# Designing a minibinder for a Zn-ribbon OB-fold protein

The target is a Zn-ribbon domain-containing OB-fold protein from Eubacteriales.

Target sequence: MEGGQKMSLDYNKPLPKPQKWSQEFWNGTKINKLLLKKCKECGHLDFPPYMFCTECMSPESEWVESTGKGIIYSFSTTYLGAPPAFIKGQPYTLIFVDLEEGVRILSKIVDCEVTDVKIGMKVEAVFDAVTEDTTLVMFRPVK

Starting minibinder: DNERERLVRILKAVAVLAAYGGYDLDNEEVKEAIRTLQEVLGLDREDVIEWFKFNKNFFLPNQ

Co-folded model of the target and the binder:
């Protein structure tokens, strides 16, 4: 009888590990650069950086630096109906940002009152070193 | 606008999964969030879970 370690089965055979094709993105965030993955075959820009181009399925890509500027296309502020003890689950204001480069990013708005968030608001990338090894890209209002 | 509404549904579902860690499959709110993402993304349940695991790394402060 096998032990309970079967949950460690490697399901990544049909789905390659994301970190392998995203490492350059994470290297960029540590130096305050938002890198986008550009397909060498069709020129499509992807985010998040997938293994293959989402338009033409080519594995050939290069990294290009975004200006980090865009507008809020959609947002949602979600309060969970959990008791007040879930205050640490305080409102999540998640956004889709349309970058100048024509890429749409799911992210989080910071440095903004939840009541001030609106469609069409201009935002810029902010790089938040959340751990020694990880820097996240979030967005804040411009001006 | 159907596209904007679709994206808002994604954002709401993602917020629920983020709050519960995305893996409490006995939680009714988590189940509903997964169903919403299945419908909106056109993915089966297992693929939605993998989609969320990958995407959350780009905006959540804790992994």
């Amino acid at each position: 009888m096998e032990g309970g370690q079967k949950m460690s089965l490697d399901y990544n055979k049909p789905l390659p590990k994301p970190q392998k094709w995203s490492q350059e993105f994470w290297n960029g965030t540590k130096i305050n650069k938002l890198l986008l993955k550009k397909c060498k075959e069709c020129g499509h820009l992807d985010f998040p950086p997938y293994m293959f181009c989402t338009e033409c399925m080519s594995p050939e890509s290069e990294w290009v630096e975004s200006t980090g500027k865009g507008i809020i296309y959609s947002f949602s502020t979600t309060y969970l109906g959990a008791p007040p003890a879930f205050i640490k689950g305080q409102p999540y204001t998640l956004i889709f940002v349309d970058l100048e480069e024509g890429v749409r990013i799911l992210s989080k708005i910071v440095d903004c009152e939840v009541t001030d968030v609106k469609i069409g608001m201009k935002v810029e990338a902010v790089f938040d070193a959340v751990t020694e090894d990880t820097t996240l890209v979030m967005f804040r209002p411009v001006k | 606008d159907n596209e904007r509404e679709r994206l808002v549904r994604i954002l709401k579902a993602v917020a629920v999964l983020a709050a519960y860690g995305g893996y409490d499959l006995d939680n009714e709110e988590v189940k509903e969030a997964i169903r919403t993402l299945q419908e909106v993304l056109g993915l089966d349940r297992e693929d939605v879970i993998e989609w969320f695991k990958f995407n959350k790394n780009f905006f959540l402060p804790n992994q």

All structures and binding outcomes here are computed predictions, not measurements.

## Helix 1 and the binder's tail

Q: With the starting design as the parent, is predicted binding preserved in the R4Y+L11I+F59Y+P61S mutant?

A: No, it is greatly reduced. The parent's Arg4 hydrogen-bonds to the backbone of target Tyr73, its Leu11 and Phe59 share target Leu94 and Leu106, and its Pro61 meets target Val130. The mutant cannot be placed reliably, and no single replacement can be blamed.

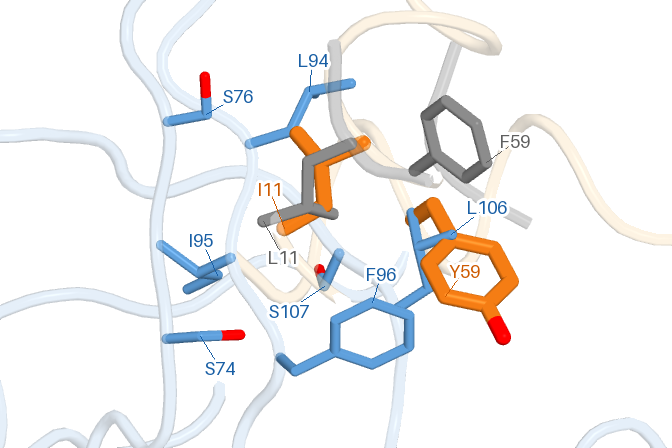
L11I+F59Y overlaid on the parent's pose, with old side chains gray, new ones orange, and target residues including Leu94, Phe96 and Leu106 blue. The close-ups each come from a single predicted structure, whose polar contacts are dashed; only those that persist from model to model count as bonds in the text.

Q: Imagine a binder that differs from the parent only by L60R. How would its affinity compare?

A: Predicted affinity is much lower. Leu60, in the binder's tail, only grazes target Leu136, and arginine finds no lasting partner. The binder shifts: despite some new contacts, its Phe58 loses target Pro48 and Pro49, and its Phe54 loses target Tyr50. The cost may lie in unsettling neighbouring helix 3.

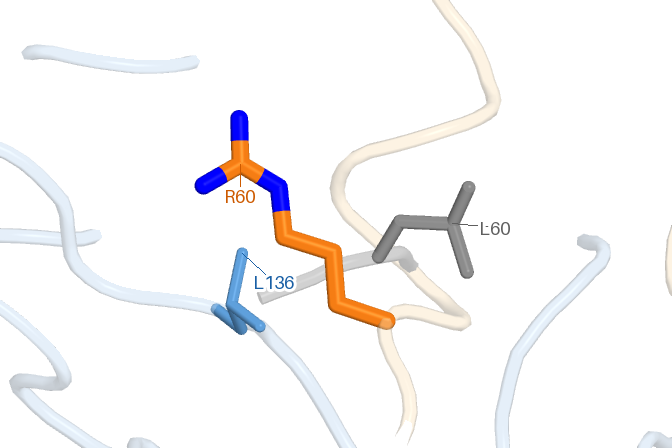
L60R beside target Leu136.

Q: Is R4E+V14Y+D47Y+E50W likely to harm binding?

A: Yes, severe harm is predicted, with no dependable pose. On binder helix 1, R4E reverses a charge beside target Tyr73, and V14Y puts a large ring where valine meets target Leu94. Either could disrupt the fit. Binder Asp47 and Glu50 have little or no target contact, but their replacements cannot be cleared.

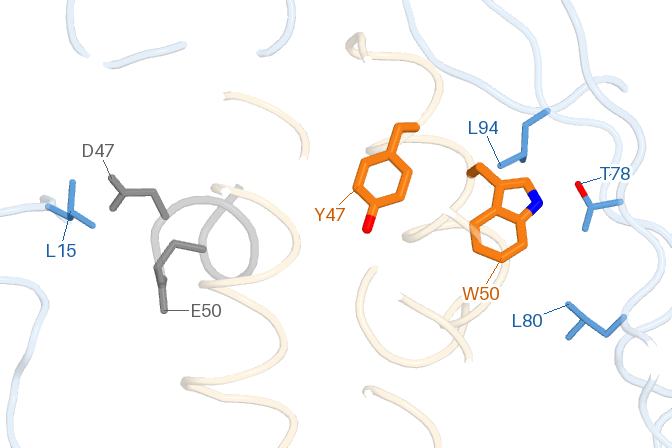
D47Y+E50W overlaid on the parent's pose, with target Leu15, Thr78, Leu80 and Leu94.

Q: Would dropping V14S from the panel mean missing a better binder?

A: No, predicted binding declines sharply. Binder Val14 rests against Leu94 on a target strand, and with serine the model finds no convincing arrangement. A small polar side chain probably covers this hydrophobic spot poorly and may also weaken helix 1.

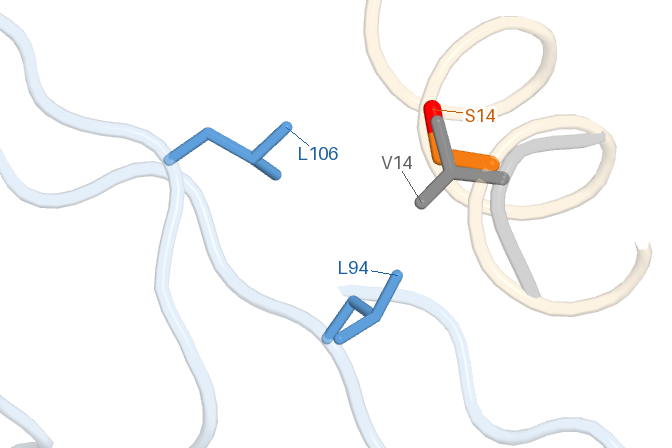
V14S with target Leu94 and Leu106.

Q: Is binding preserved in the P61L mutant?

A: No, it is predicted to fall. The binder's Pro61 touches target Val130, whereas leucine holds no steady contact. As the pose moves, binder Tyr20 reaches target Pro83, but binder Phe59 leaves target Ser107. Proline's rigidity may help position the tail.

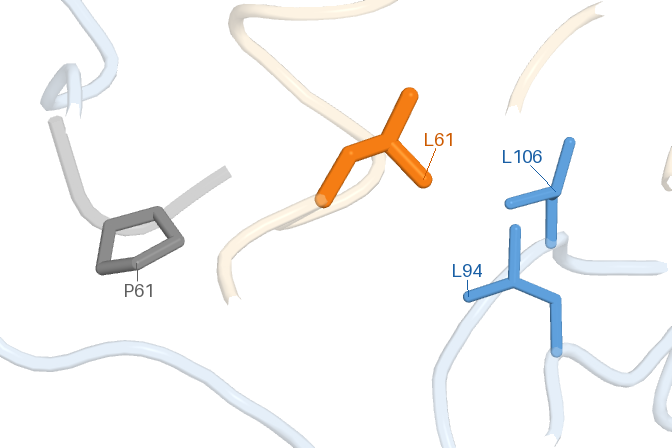
P61L, with the parent overlaid on the new pose, and target Leu94 and Leu106.

Q: Suppose the parent changes only by D1F+V14S+D47E+Q63Y. How would affinity compare?

A: It is predicted to be far lower, and the pose is uncertain. Binder Asp1 hydrogen-bonds to target Tyr73 in the parent, while binder Gln63 just brushes target Leu136. V14S, already damaging alone, could account for the loss, although the others may contribute.

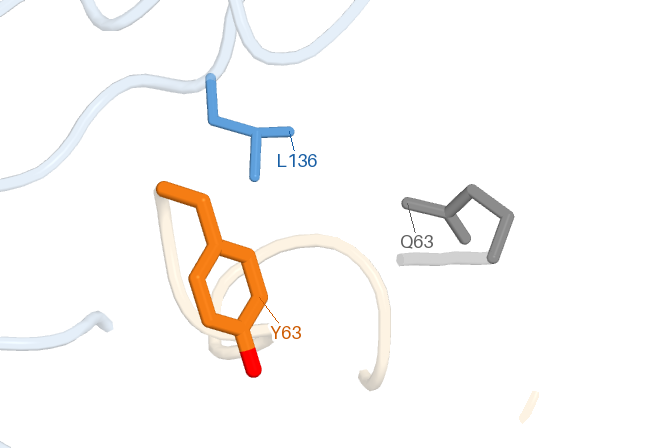
Q63Y overlaid on the parent's pose, beside target Leu136.

## The hydrophobic faces of helices 1 and 3

Q: Is F58D likely to be harmful?

A: Yes, the predicted loss is large, leaving no reliable pose. Phe58, on binder helix 3, nestles among target Phe25, Trp26, Phe47, Pro48 and Pro49. Aspartate would leave much of that space empty and bring a charge into nonpolar surroundings.

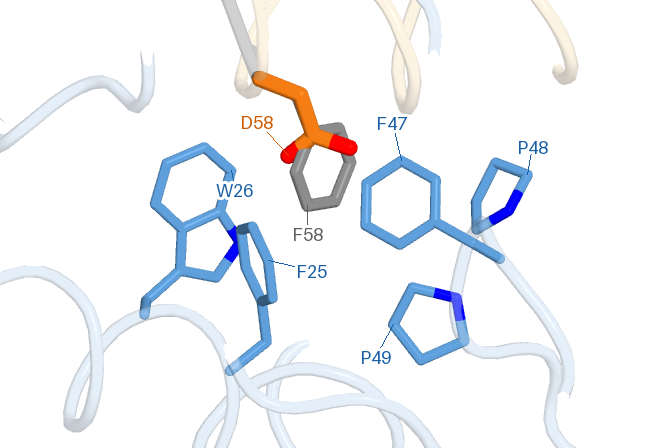
F58D with target Phe25, Trp26, Phe47, Pro48 and Pro49.

Q: Would skipping L11V+V14L+E50I+Q63Y mean overlooking a better binder?

A: No, modelled binding drops steeply and the mutant has no clear placement. Binder Leu11 lies across the target's strands, touching Phe75, Ser76, Leu94, Ile95, Phe96 and Leu106. Shortening it while enlarging neighbouring Val14 keeps the face hydrophobic but may spoil its shape. The effects of E50I and Q63Y cannot be separated out.

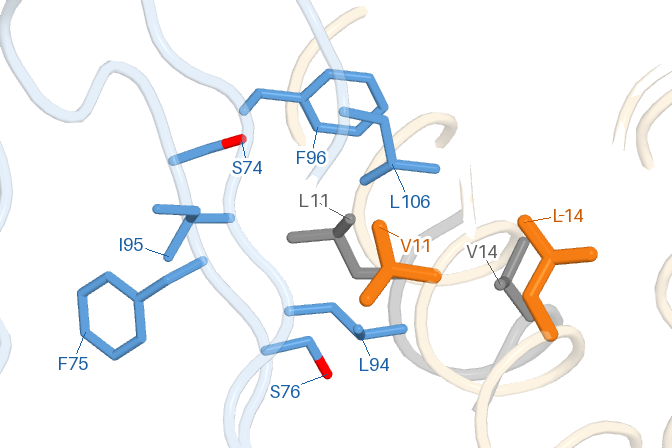
L11V+V14L with target residues including Phe75, Leu94, Phe96 and Leu106.

Q: Is binding preserved in the F54Y mutant?

A: It is predicted to be preserved and improved. Binder Phe54 lies against target Pro48 and Tyr50. Tyrosine keeps both, adds target Pro49, and hydrogen-bonds to target Trp21 and the Pro49 backbone. Binder Asn55 also gains target Pro48. The hydroxyl seems to supply polar bonds without sacrificing ring packing. This mutant becomes the parent.

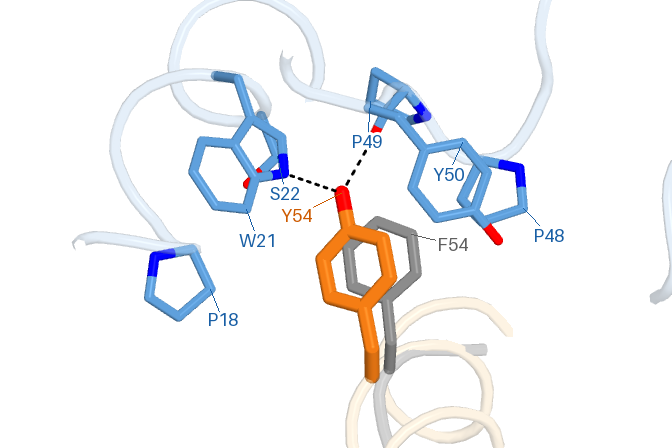
F54Y with target residues including Trp21, Pro48, Pro49 and Tyr50.

Q: Imagine this new parent with only D47E added. How would its affinity compare?

A: Predicted affinity is roughly unchanged. Neither acid at binder position 47 engages the target steadily, and the charge stays the same. The parent keeps Asp47.

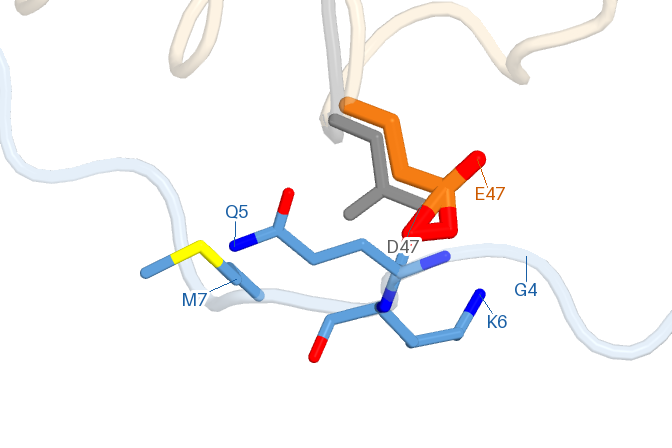
D47E with target Gly4, Gln5, Lys6 and Met7.

Q: Is R4K+I10V+F58Q+L60A likely to hurt binding?

A: Yes, it is predicted to hurt badly, and no trustworthy pose emerges. F58Q offers a polar amide to the target's aromatic cluster, echoing F58D. However, I10V also trims a side chain touching target Phe96, and the other replacements alter binder Arg4 and Leu60, so the cause remains open.

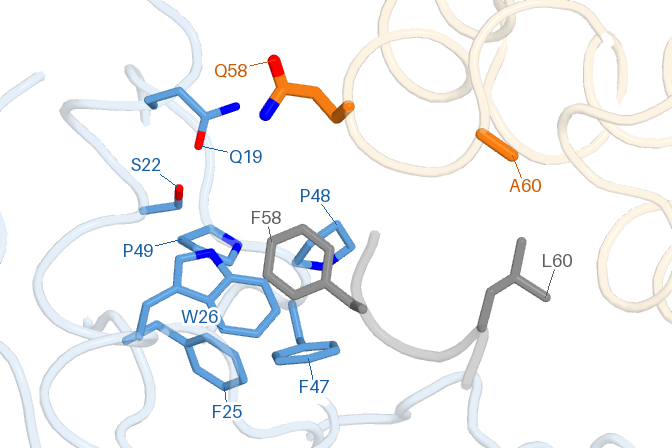
F58Q+L60A overlaid on the parent's pose, with target residues including Phe25, Trp26 and Phe47.

Q: If R4Q+I10L+L11I+F59V were left out, would a better binder be missed?

A: No, computed binding is far weaker, with the pose unresolved. Binder Phe59 covers target Leu94, Leu106 and Ser107, a span valine probably cannot match. Swapping isomers at binder positions 10 and 11 may disturb packing on target Phe96, and R4Q removes a charge. None is tested alone.

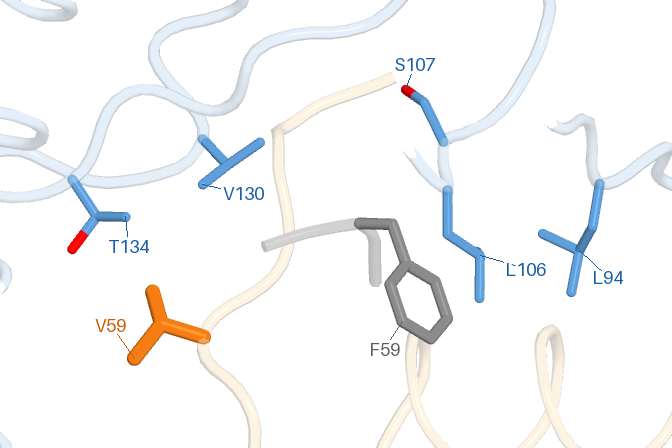
F59V overlaid on the parent's pose, with target residues including Leu94, Leu106 and Ser107.

## Around target Arg104 and the aromatic cluster

Q: Is binding preserved in the L7E+G22P+Y54F+N57S mutant?

A: Yes, and it is predicted to improve. Like the leucine it replaces, binder Glu7 contacts target Tyr73, Phe96 and Arg104, but it adds a salt bridge to Arg104. Binder Pro22 has no steady target contact, and Ser57, like asparagine, only skims target Trp26 and Leu136. Y54F gives up the tyrosine's hydrogen bonds. The salt bridge is a plausible source of the gain, though no mutant isolates it. All four replacements pass into the new parent.

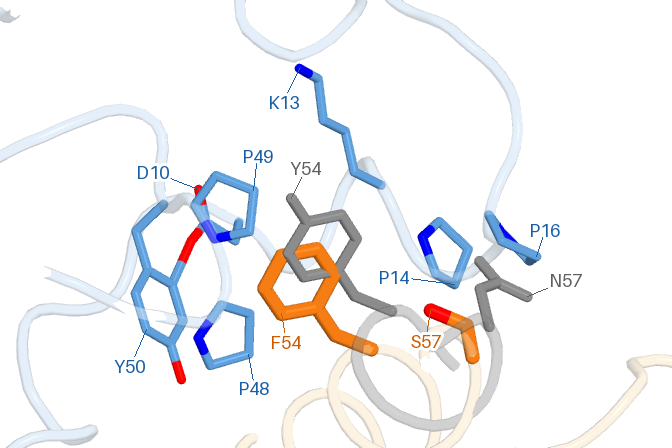
Y54F+N57S with target residues including Pro48, Pro49 and Tyr50.

Q: Picture this parent differing only by D47E. How would affinity compare now?

A: Expected affinity is again comparable. Binder position 47 still lacks a stable target partner with either side chain, and the parent stays as it is.

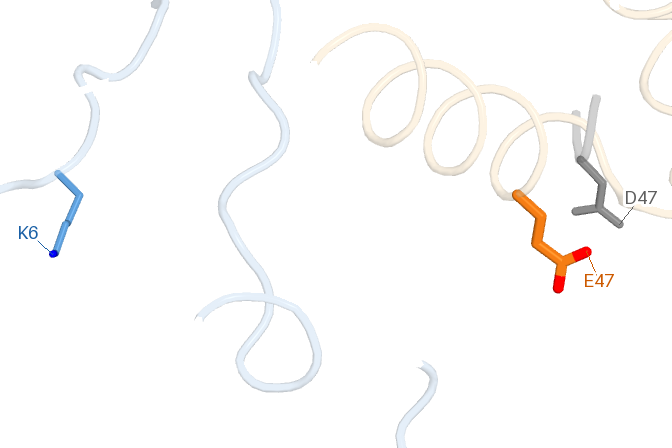
D47E with target Lys6.

Q: Is D47E+K56R+F58L+L60F likely to be harmful?

A: No, it is predicted to be beneficial. Binder Leu58 keeps target Phe25, Trp26 and Phe47, plus a backbone hydrogen bond to target Val137 already present in the parent. It trades packing on target Pro48 and Pro49 for Ile105 and Val137. Binder Phe54 leaves target Tyr50 and joins the aromatic cluster, perhaps because leucine makes room.

In the tail, L60F exchanges target Lys108 for Ala82 and Tyr92, plausible partners for a ring. Binder positions 47 and 56 remain without steady contacts. The contacts point to F58L and L60F, but credit belongs to the set, which is carried forward as the parent.

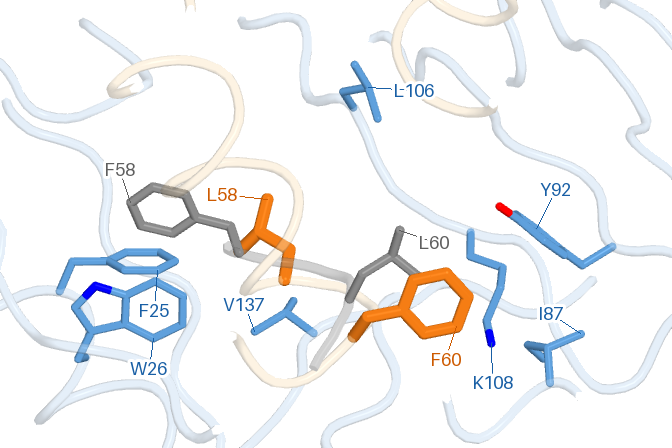
F58L+L60F with target residues including Phe25, Trp26, Tyr92, Lys108 and Val137.

Q: Would dropping R4F+E7D+A15G+N62T mean missing a better binder?

A: No, predicted binding declines. Binder Phe4 still touches target Tyr73 and Ile119 but lacks arginine's hydrogen bond, while the shorter Asp7 retains the salt bridge. A15G trades packing on target Thr78 for a backbone hydrogen bond to target Tyr92, and binder position 62 stays unengaged. The binder shifts, gaining some contacts but losing those of its Ala19 with target Leu80 and its Phe60 with target Ala82. Binder Glu3 also loses its hydrogen bond to target Tyr73. These losses may outweigh the gains, and the parent is retained.

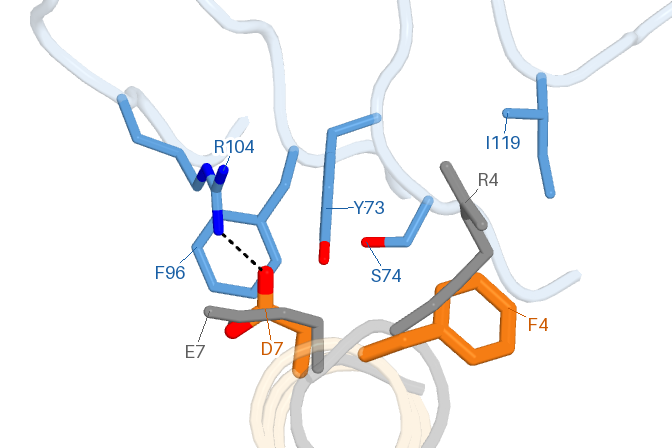
R4F+E7D with target Tyr73, Ser74, Phe96, Arg104 and Ile119.

## The whole interface

The best design carries L7E+G22P+D47E+K56R+N57S+F58L+L60F and is predicted to bind far better than the start.

Final sequence: DNEREREVRILKAVAVLAAYGPYDLDNEEVKEAIRTLQEVLGLDREEVIEWFKFNRSLFFPNQ

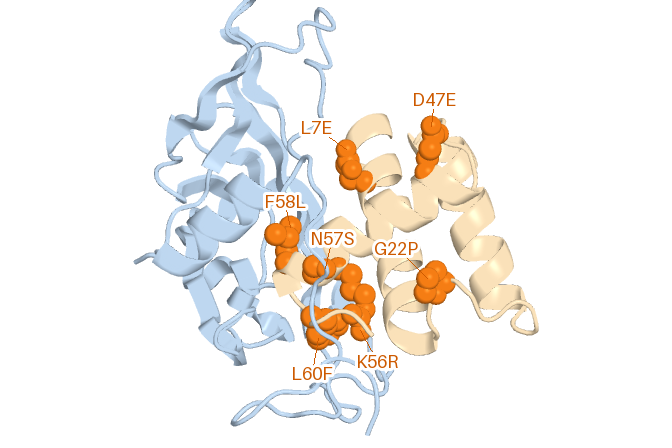
The final complex, with the target pale blue, the binder pale orange, and side chains that differ from the start as orange spheres.

Against the target's strands, the predictions favor closely fitted hydrophobic side chains: binder Ile10, Leu11, Val14 and Phe59, covering target Leu94, Phe96 and Leu106. Beside these, they favor binder Glu3 and Glu7 paired with target Arg104, and binder Arg4 bonded to the target's Tyr73 backbone. Apart from Val14, this advice rests on contacts and combined replacements.

At the target's Phe25, Trp26 and Phe47 cluster and its adjoining loop, they favor an aromatic ring at binder position 54 and leucine or phenylalanine at 58. In the best design, the binder's Phe60 and Pro61 extend this packing to target Ala82, Tyr92 and Phe86. Binder position 47 accepts either acid. The predictions argue against serine at binder position 14, aspartate at 58, arginine at 60 and leucine in place of Pro61.